A nanobody against the BRCT domain of rice replication factor C subunit 1

The starting design is a 123-residue nanobody (VHH) that sits across a loop and neighbouring helices of its target, the BRCT domain of replication factor C subunit 1 from Oryza sativa subsp. japonica. All structures and effects on binding here are computed, not measured.

Target sequence: GAPDCLTGLTFVISGTLDSLEREEATDLIKRYGGRVTGSISKKTNYLLADEDVGGVKSNKAKELGVPFLTEDGLFDMIRKSKPAKATVAKH

Starting design: ELQLVESGGGLVQAGGSLTVSCAASGFESGVYNMGWSRQAPGKERELVAMIRRSGKTKYADTVEGRFTISRDNAKNTLYLQMNSLKPEDTAMYYCVAGPFLSFLGLPLGEVYWGQGTQVTVSG

The predicted pose of the binder on its target:
């Protein structure tokens, strides 16, 4: 995946993830250019959570229109990304 | 040069047990999260067990309670003890090391794989 593919994106982590510890998820997001914050706001791009259990962060995300992203969704976002120059496909 | 070499695979009867090993060279095993992935014919590779740098372990639901991952740092060797084996456990078993392992898909970051060892469960 592209080393800067999460640039400009802000994530909030909620709950327990399937594979990653919270610190590992934070390191992953930062390694690919993203930010992690502790509170959901209208500036938050994704709530990273493997379940929607109706907690405070989950309810706030729904209220503010912040989409949910699973751990596997985050991995896929990075797996499928290419450097900005490489994302322009020619036919 | 970091290398991972698996051994110990073989043929075993259903209900039996088998231990596979992964010899690591070119790094200290405590630097990476490590694990075992398996691939059955016609299926995608799946992580079944992980041991983190901290020593904490995690397992796929399909093997939890039957498989045990462990690590001997003095020998730079990773083990998978497989008990109560089922025909569905038949697969090529791969040792994997990297910073971000995933139970639902391919790992990320600088990832190292072994060549694999075949486990076949009959009966």
């Amino acid at each position: 995946g592209a080393p800067d593919c999460l640039t400009g994106l802000t994530f909030v982590i909620s709950g327990t993830l399937d594979s990653l510890e919270r610190e590992e998820a934070t390191d992953l997001i930062k390694r690919y250019g993203g930010r992690v914050t502790g509170s959901i706001s209208k500036k938050t791009n994704y709530l990273l959570a493997d379940e929607d259990v109706g907690g405070v962060k989950s309810n706030k995300a729904k209220e503010l229109g912040v989409p949910f992203l699973t751990e596997d969704g985050l991995f896929d976002m990075i797996r499928k990304s290419k450097p900005a120059k490489a994302t322009v496909a020619k036919h | 040069e970091l290398q991972l070499v698996e051994s110990g695979g073989g043929l075993v009867q259903a209900g039996g047990s088998l231990t596979v090993s992964c010899a690591a060279s070119g790094f200290e095993s405590g630097v990476y999260n490590m694990g075992w992935s398996r691939q059955a014919p016609g299926k995608e590779r799946e992580l079944v067990a992980m041991i983190r740098r901290s020593g904490k372990t995690k397992y796929a639901d399909t093997v939890e309670g039957r498989f045990t991952i462990s690590r001997d740092n003095a020998k730079n060797t990773l083990y998978l003890q497989m008990n109560s084996l089922k025909p569905e456990d038949t697969a090529m078993y791969y040792c994997v090391a990297g910073p971000f392992l995933s139970f639902l898909g391919l790992p990320l970051g600088e990832v190292y794989w072994g060549q694999g060892t075949q486990v076949t469960v009959s009966g």

Numbering is sequential along each chain, not by an antibody scheme. The binder's CDR3 lies over a hydrophobic patch that includes target L20, L28, F75 and I78. CDR1 and CDR2 make mostly polar contacts with the target loop from L17 to E21 and with E24 on the adjoining helix. Each design is compared with the baseline, the best so far, which is initially the starting design.

The first design makes the replacement L108S in CDR3, where the leucine rests against target L28, F75 and I78. The predicted effect is strongly negative. The model cannot place this binder with confidence, probably because a small polar serine leaves those hydrophobic side chains uncovered.

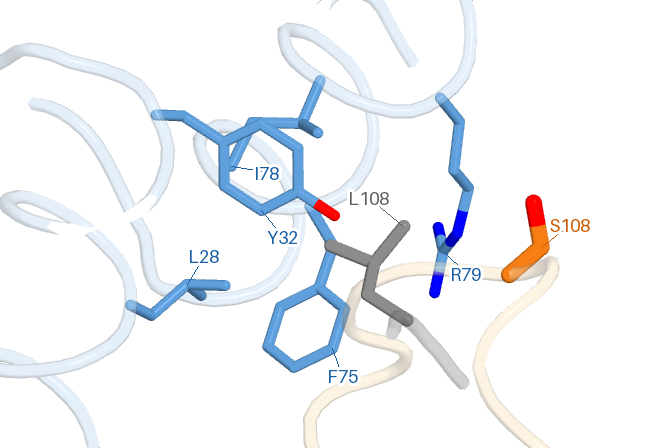
L108S laid onto the baseline pose, with the old side chain gray, the new one orange, and target residues including L28, F75 and I78 blue. The close-ups each come from a single predicted structure, whose polar contacts are dashed; the text follows the consensus of the predictions, so the two can differ.

S102Y replaces a CDR3 serine that lies against target F75. By the model, this design is far less likely to bind. No reliable pose emerges, and a plausible reason is that there is too little room for an aromatic ring.

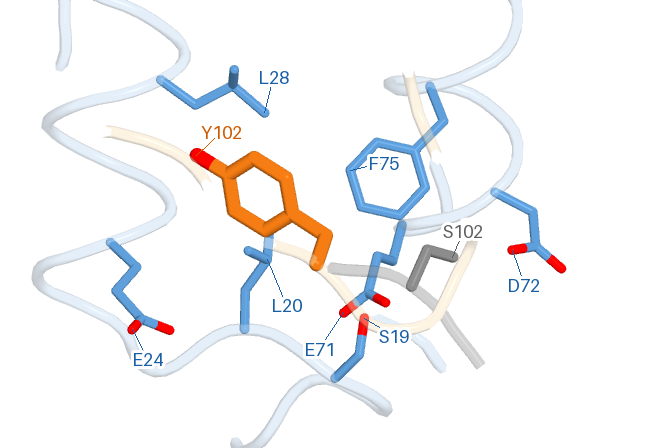
S102Y with target residues including L20, L28 and F75.

Binder F100, in CDR3, touches target L20, D27, L28, R31 and F75, and F100E exchanges it for glutamate. The replacement is predicted to be very damaging. The binder's placement becomes uncertain, likely because a broad nonpolar ring gives way to a charge among hydrophobic residues and beside target D27.

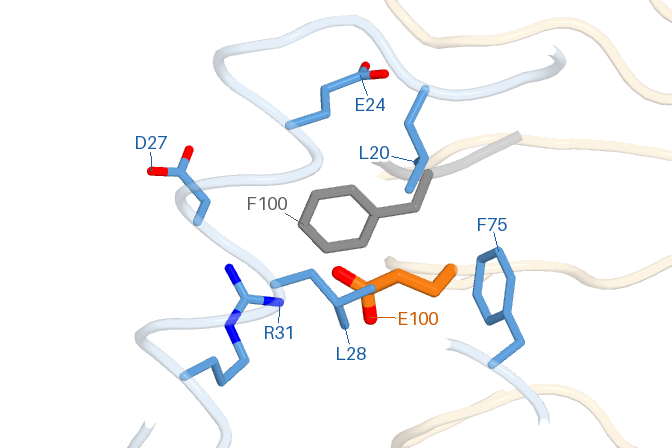
F100E with target L20, E24, D27, L28, R31 and F75.

In CDR1, N33H replaces an asparagine that hydrogen-bonds to target E24. The predicted effect is negative. Histidine keeps a hydrogen bond to E24 and also presses against it, so the contacts do not explain the decline.

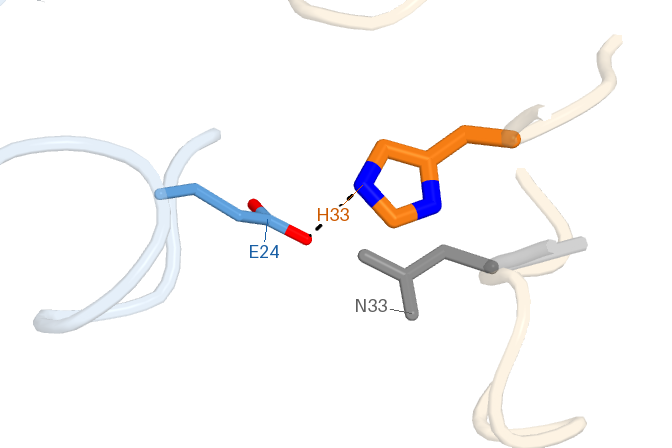
N33H with target E24.

G105Y puts tyrosine in place of a CDR3 glycine that only grazes target R79. The model finds this design much less likely to bind and settles on no clear pose. The loop may rely on glycine's small size, or on backbone angles that other residues adopt less easily.

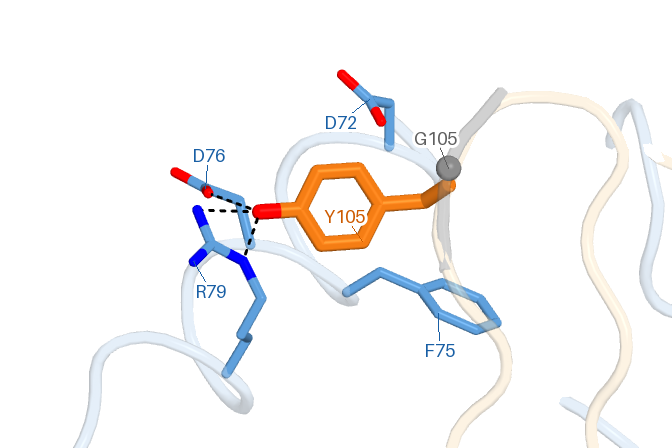
G105Y with target D72, F75, D76 and R79.

L108A shortens the binder leucine that covers target L28, F75 and I78. This is predicted to be highly damaging, and the complex is no longer modelled with confidence. Since alanine is nonpolar, the position seems to need reach as well as hydrophobic character.

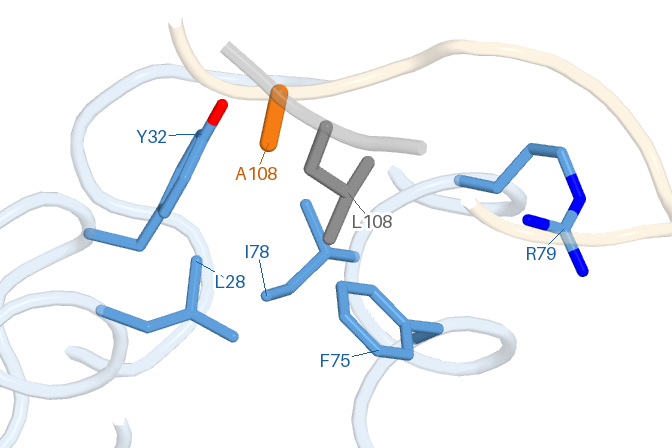
L108A with target L28, Y32, F75, I78 and R79.

G105R places arginine at the binder glycine that lightly touches target R79. The design is less likely to bind, by the model. The arginine forms salt bridges with target D72 and D76 and lies against F75, while binder F100 loses its own contact with F75. The charge pairing may repay part of the cost of giving up glycine, which would explain a milder loss than with tyrosine.

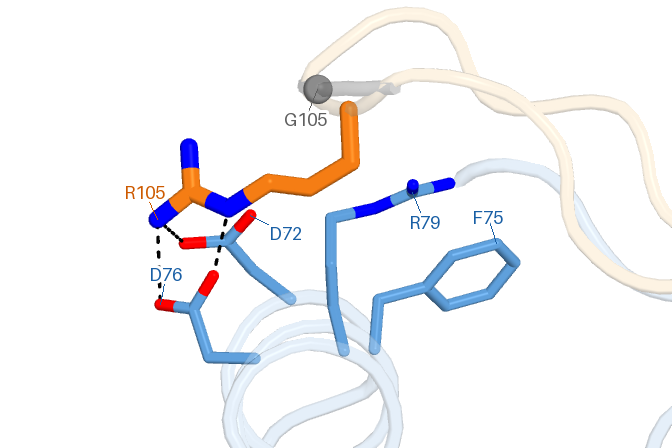
G105R with target D72, F75, D76 and R79.

L101Y alters a CDR3 leucine that has only marginal contact with target S19, L20 and F75. Its predicted effect is sharply negative. There is no dependable pose, and the old contacts are too light to explain the result. The leucine may instead help hold CDR3 in shape.

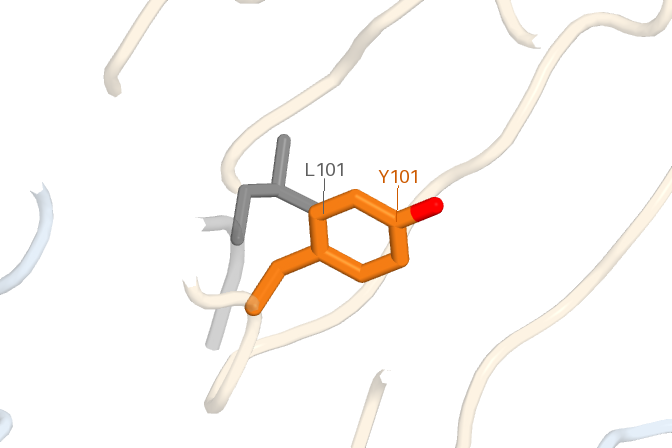
L101Y, with no target residue near enough to be drawn.

L104H brings histidine to a CDR3 position where leucine sits against target D18 and D72. The replacement is predicted to be advantageous. Histidine stays against both aspartates and adds a hydrogen bond to D18, suggesting that a polar ring suits this acidic spot better than a hydrocarbon. This design becomes the baseline, and L104H is carried forward.

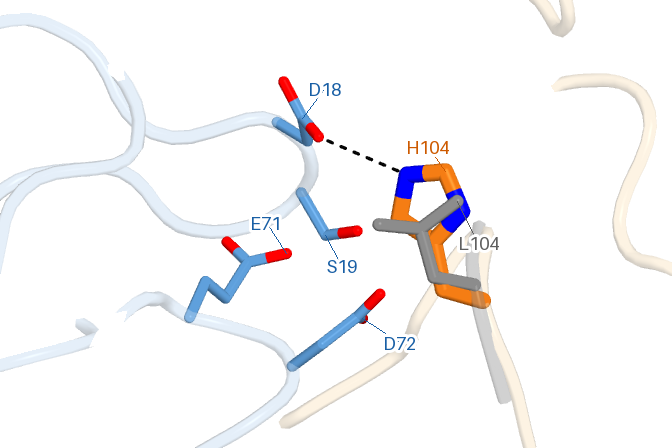
L104H with target D18, S19, E71 and D72.

F100V substitutes valine for the binder ring that spans target L20, D27, L28, R31 and F75. By the model, binding is far less likely than for the new baseline. The pose is uncertain; valine, though hydrophobic, is presumably too short to span the same surface.

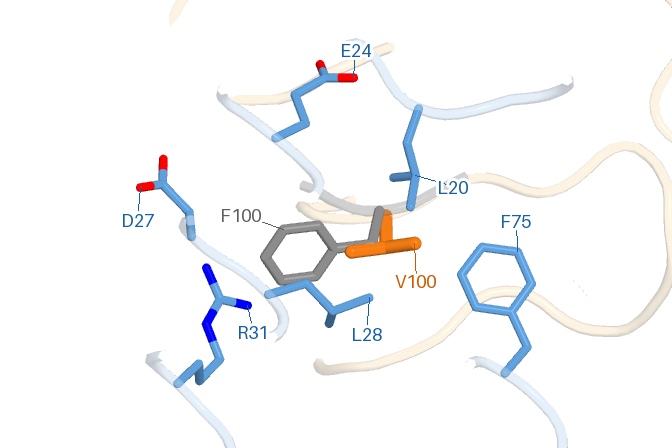
F100V with target L20, E24, D27, L28, R31 and F75.

In CDR2, K58T replaces a lysine that hydrogen-bonds to the backbone of target L17 and D18 and leans on D18. It is predicted to be tolerated, with about no change. Threonine only brushes D18, so the lysine's bonds appear to add little, perhaps because water can satisfy the same groups. The baseline keeps K58.

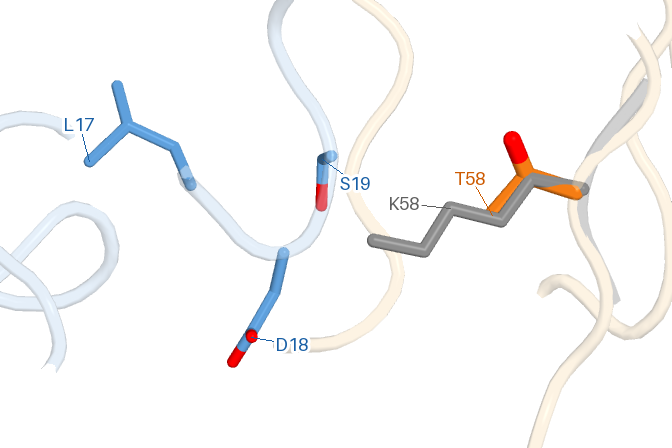
K58T with target L17, D18 and S19.

L108E introduces glutamate where the binder leucine meets target L28, F75 and I78. The predicted effect is large and negative. The glutamate ends up away from that patch, in faint contact with target Y32, V88 and A89. Binder F100 leaves target L20 and F75 for E24, and binder F103 no longer rests on target S19. New contacts from binder R52 to target L20 and binder S102 to target E71 do not compensate. The interface seems to shift rather than bury a charge.

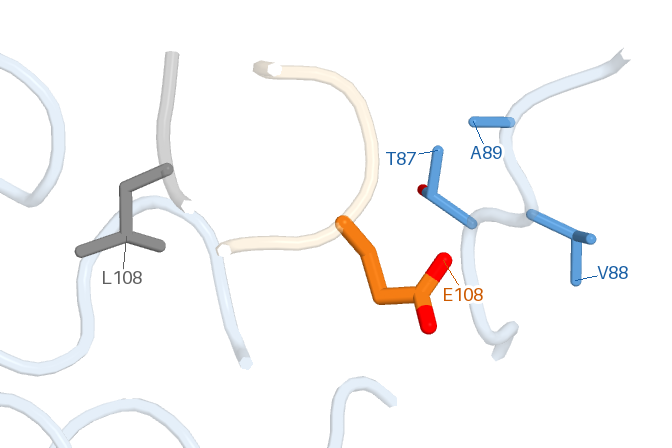
L108E, with the old binder laid onto the new pose, beside target T87, V88 and A89.

R52H replaces a CDR2 arginine that forms salt bridges with target E21 and E24, lies along E21 and hydrogen-bonds to the S19 backbone. The design is more likely to bind, by the model. Histidine gives up the salt bridges but keeps the backbone bond, hydrogen-bonds to E24 and fits against both L20 and E21. Binder S54 gains a hydrogen bond to target E21, while binder K58 loses its bond to the target D18 backbone. A compact fit may matter more here than charge pairing. R52H joins L104H in the baseline.

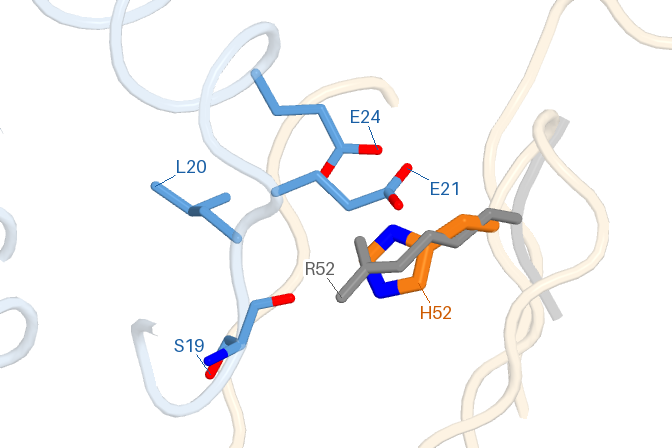
R52H with target S19, L20, E21 and E24.

F100R puts arginine in place of the binder phenylalanine set among target L20, D27, L28, R31 and F75. It is predicted to be severely damaging, and the model gives no trustworthy placement. Arginine could in principle pair with D27, but its charge probably sits poorly beside R31 and the hydrophobic residues.

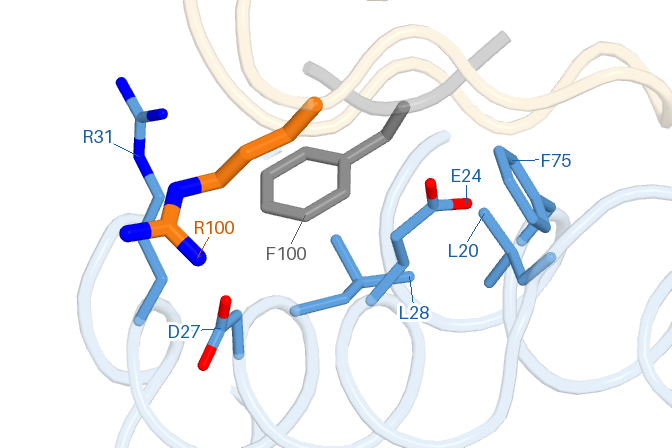
F100R laid onto the baseline pose, with target residues including L20, D27, L28, R31 and F75.

S102T adds a methyl group to the binder serine next to target F75. The model makes this design much less likely to bind and leaves its pose unresolved. Together with the tyrosine result, this suggests a position too tight for extra bulk, though threonine's branching could also disturb the loop.

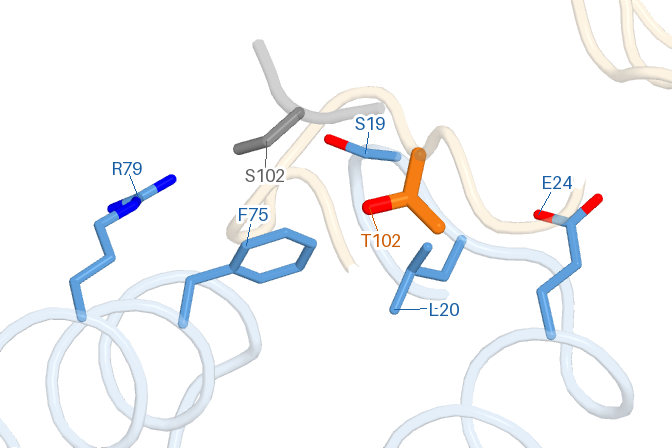
S102T laid onto the baseline pose, with target S19, L20, E24, F75 and R79.

M50W exchanges a CDR2 methionine that rests on target S19 for tryptophan. The predicted effect is strongly negative. Tryptophan still touches S19, but hydrogen bonds disappear between binder H52 and the target S19 backbone, binder S54 and target E21, and binder K58 and the target L17 backbone. In exchange, binder H52 lies against target E24, binder R53 forms a salt bridge with it, and binder K58 leans on target D18. The bulky ring likely pushes CDR2 out of register with the target loop, and the baseline keeps M50.

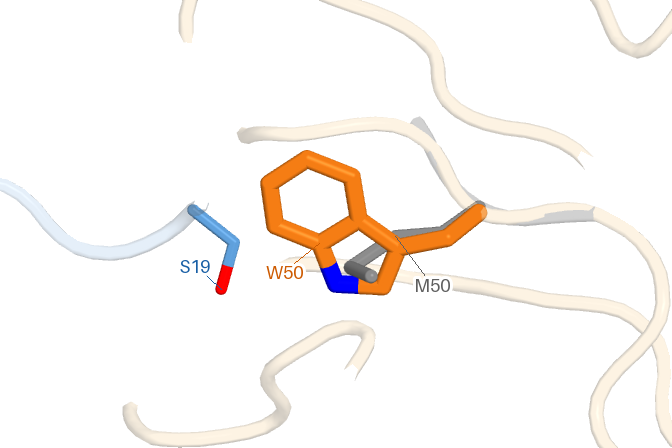
M50W, with the old binder laid onto the new pose, beside target S19.

The best design overall carries R52H and L104H and is, by the model, far more likely to bind than the starting design. Its interface is predicted with confidence.

Final design: ELQLVESGGGLVQAGGSLTVSCAASGFESGVYNMGWSRQAPGKERELVAMIHRSGKTKYADTVEGRFTISRDNAKNTLYLQMNSLKPEDTAMYYCVAGPFLSFHGLPLGEVYWGQGTQVTVSG

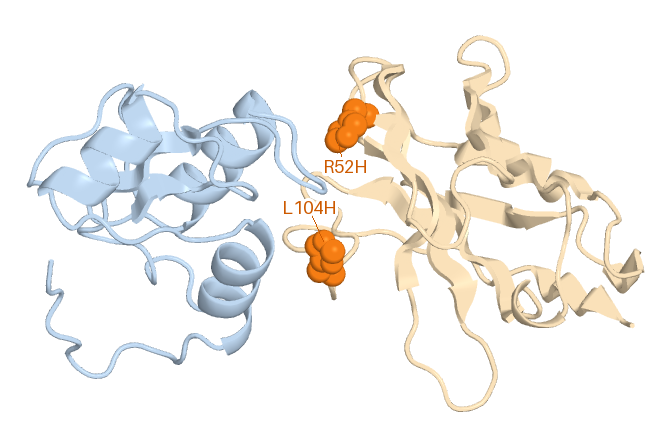
The whole final complex, with the target pale blue, the binder pale orange and the side chains of R52H and L104H as orange spheres.

For this target, the predictions favor large nonpolar side chains over the hydrophobic patch: binder F100 on target L20, L28 and F75, and binder L108 on target L28, F75 and I78. The surrounding CDR3 does best with leucine at 101, a small serine at 102 and glycine at 105, while the backbones of binder F103 and L106 hydrogen-bond to target S19 and R79. Along the acidic rim, the predictions favor compact hydrogen-bonding side chains, with histidine at binder 104 facing target D18, histidine at 52 facing target S19 and E24, and asparagine at 33 also facing E24. Binder position 58 accepts either lysine or threonine. The predictions argue against smaller or charged residues at binder 100 and 108, and against added bulk at 50, 101, 102 and 105.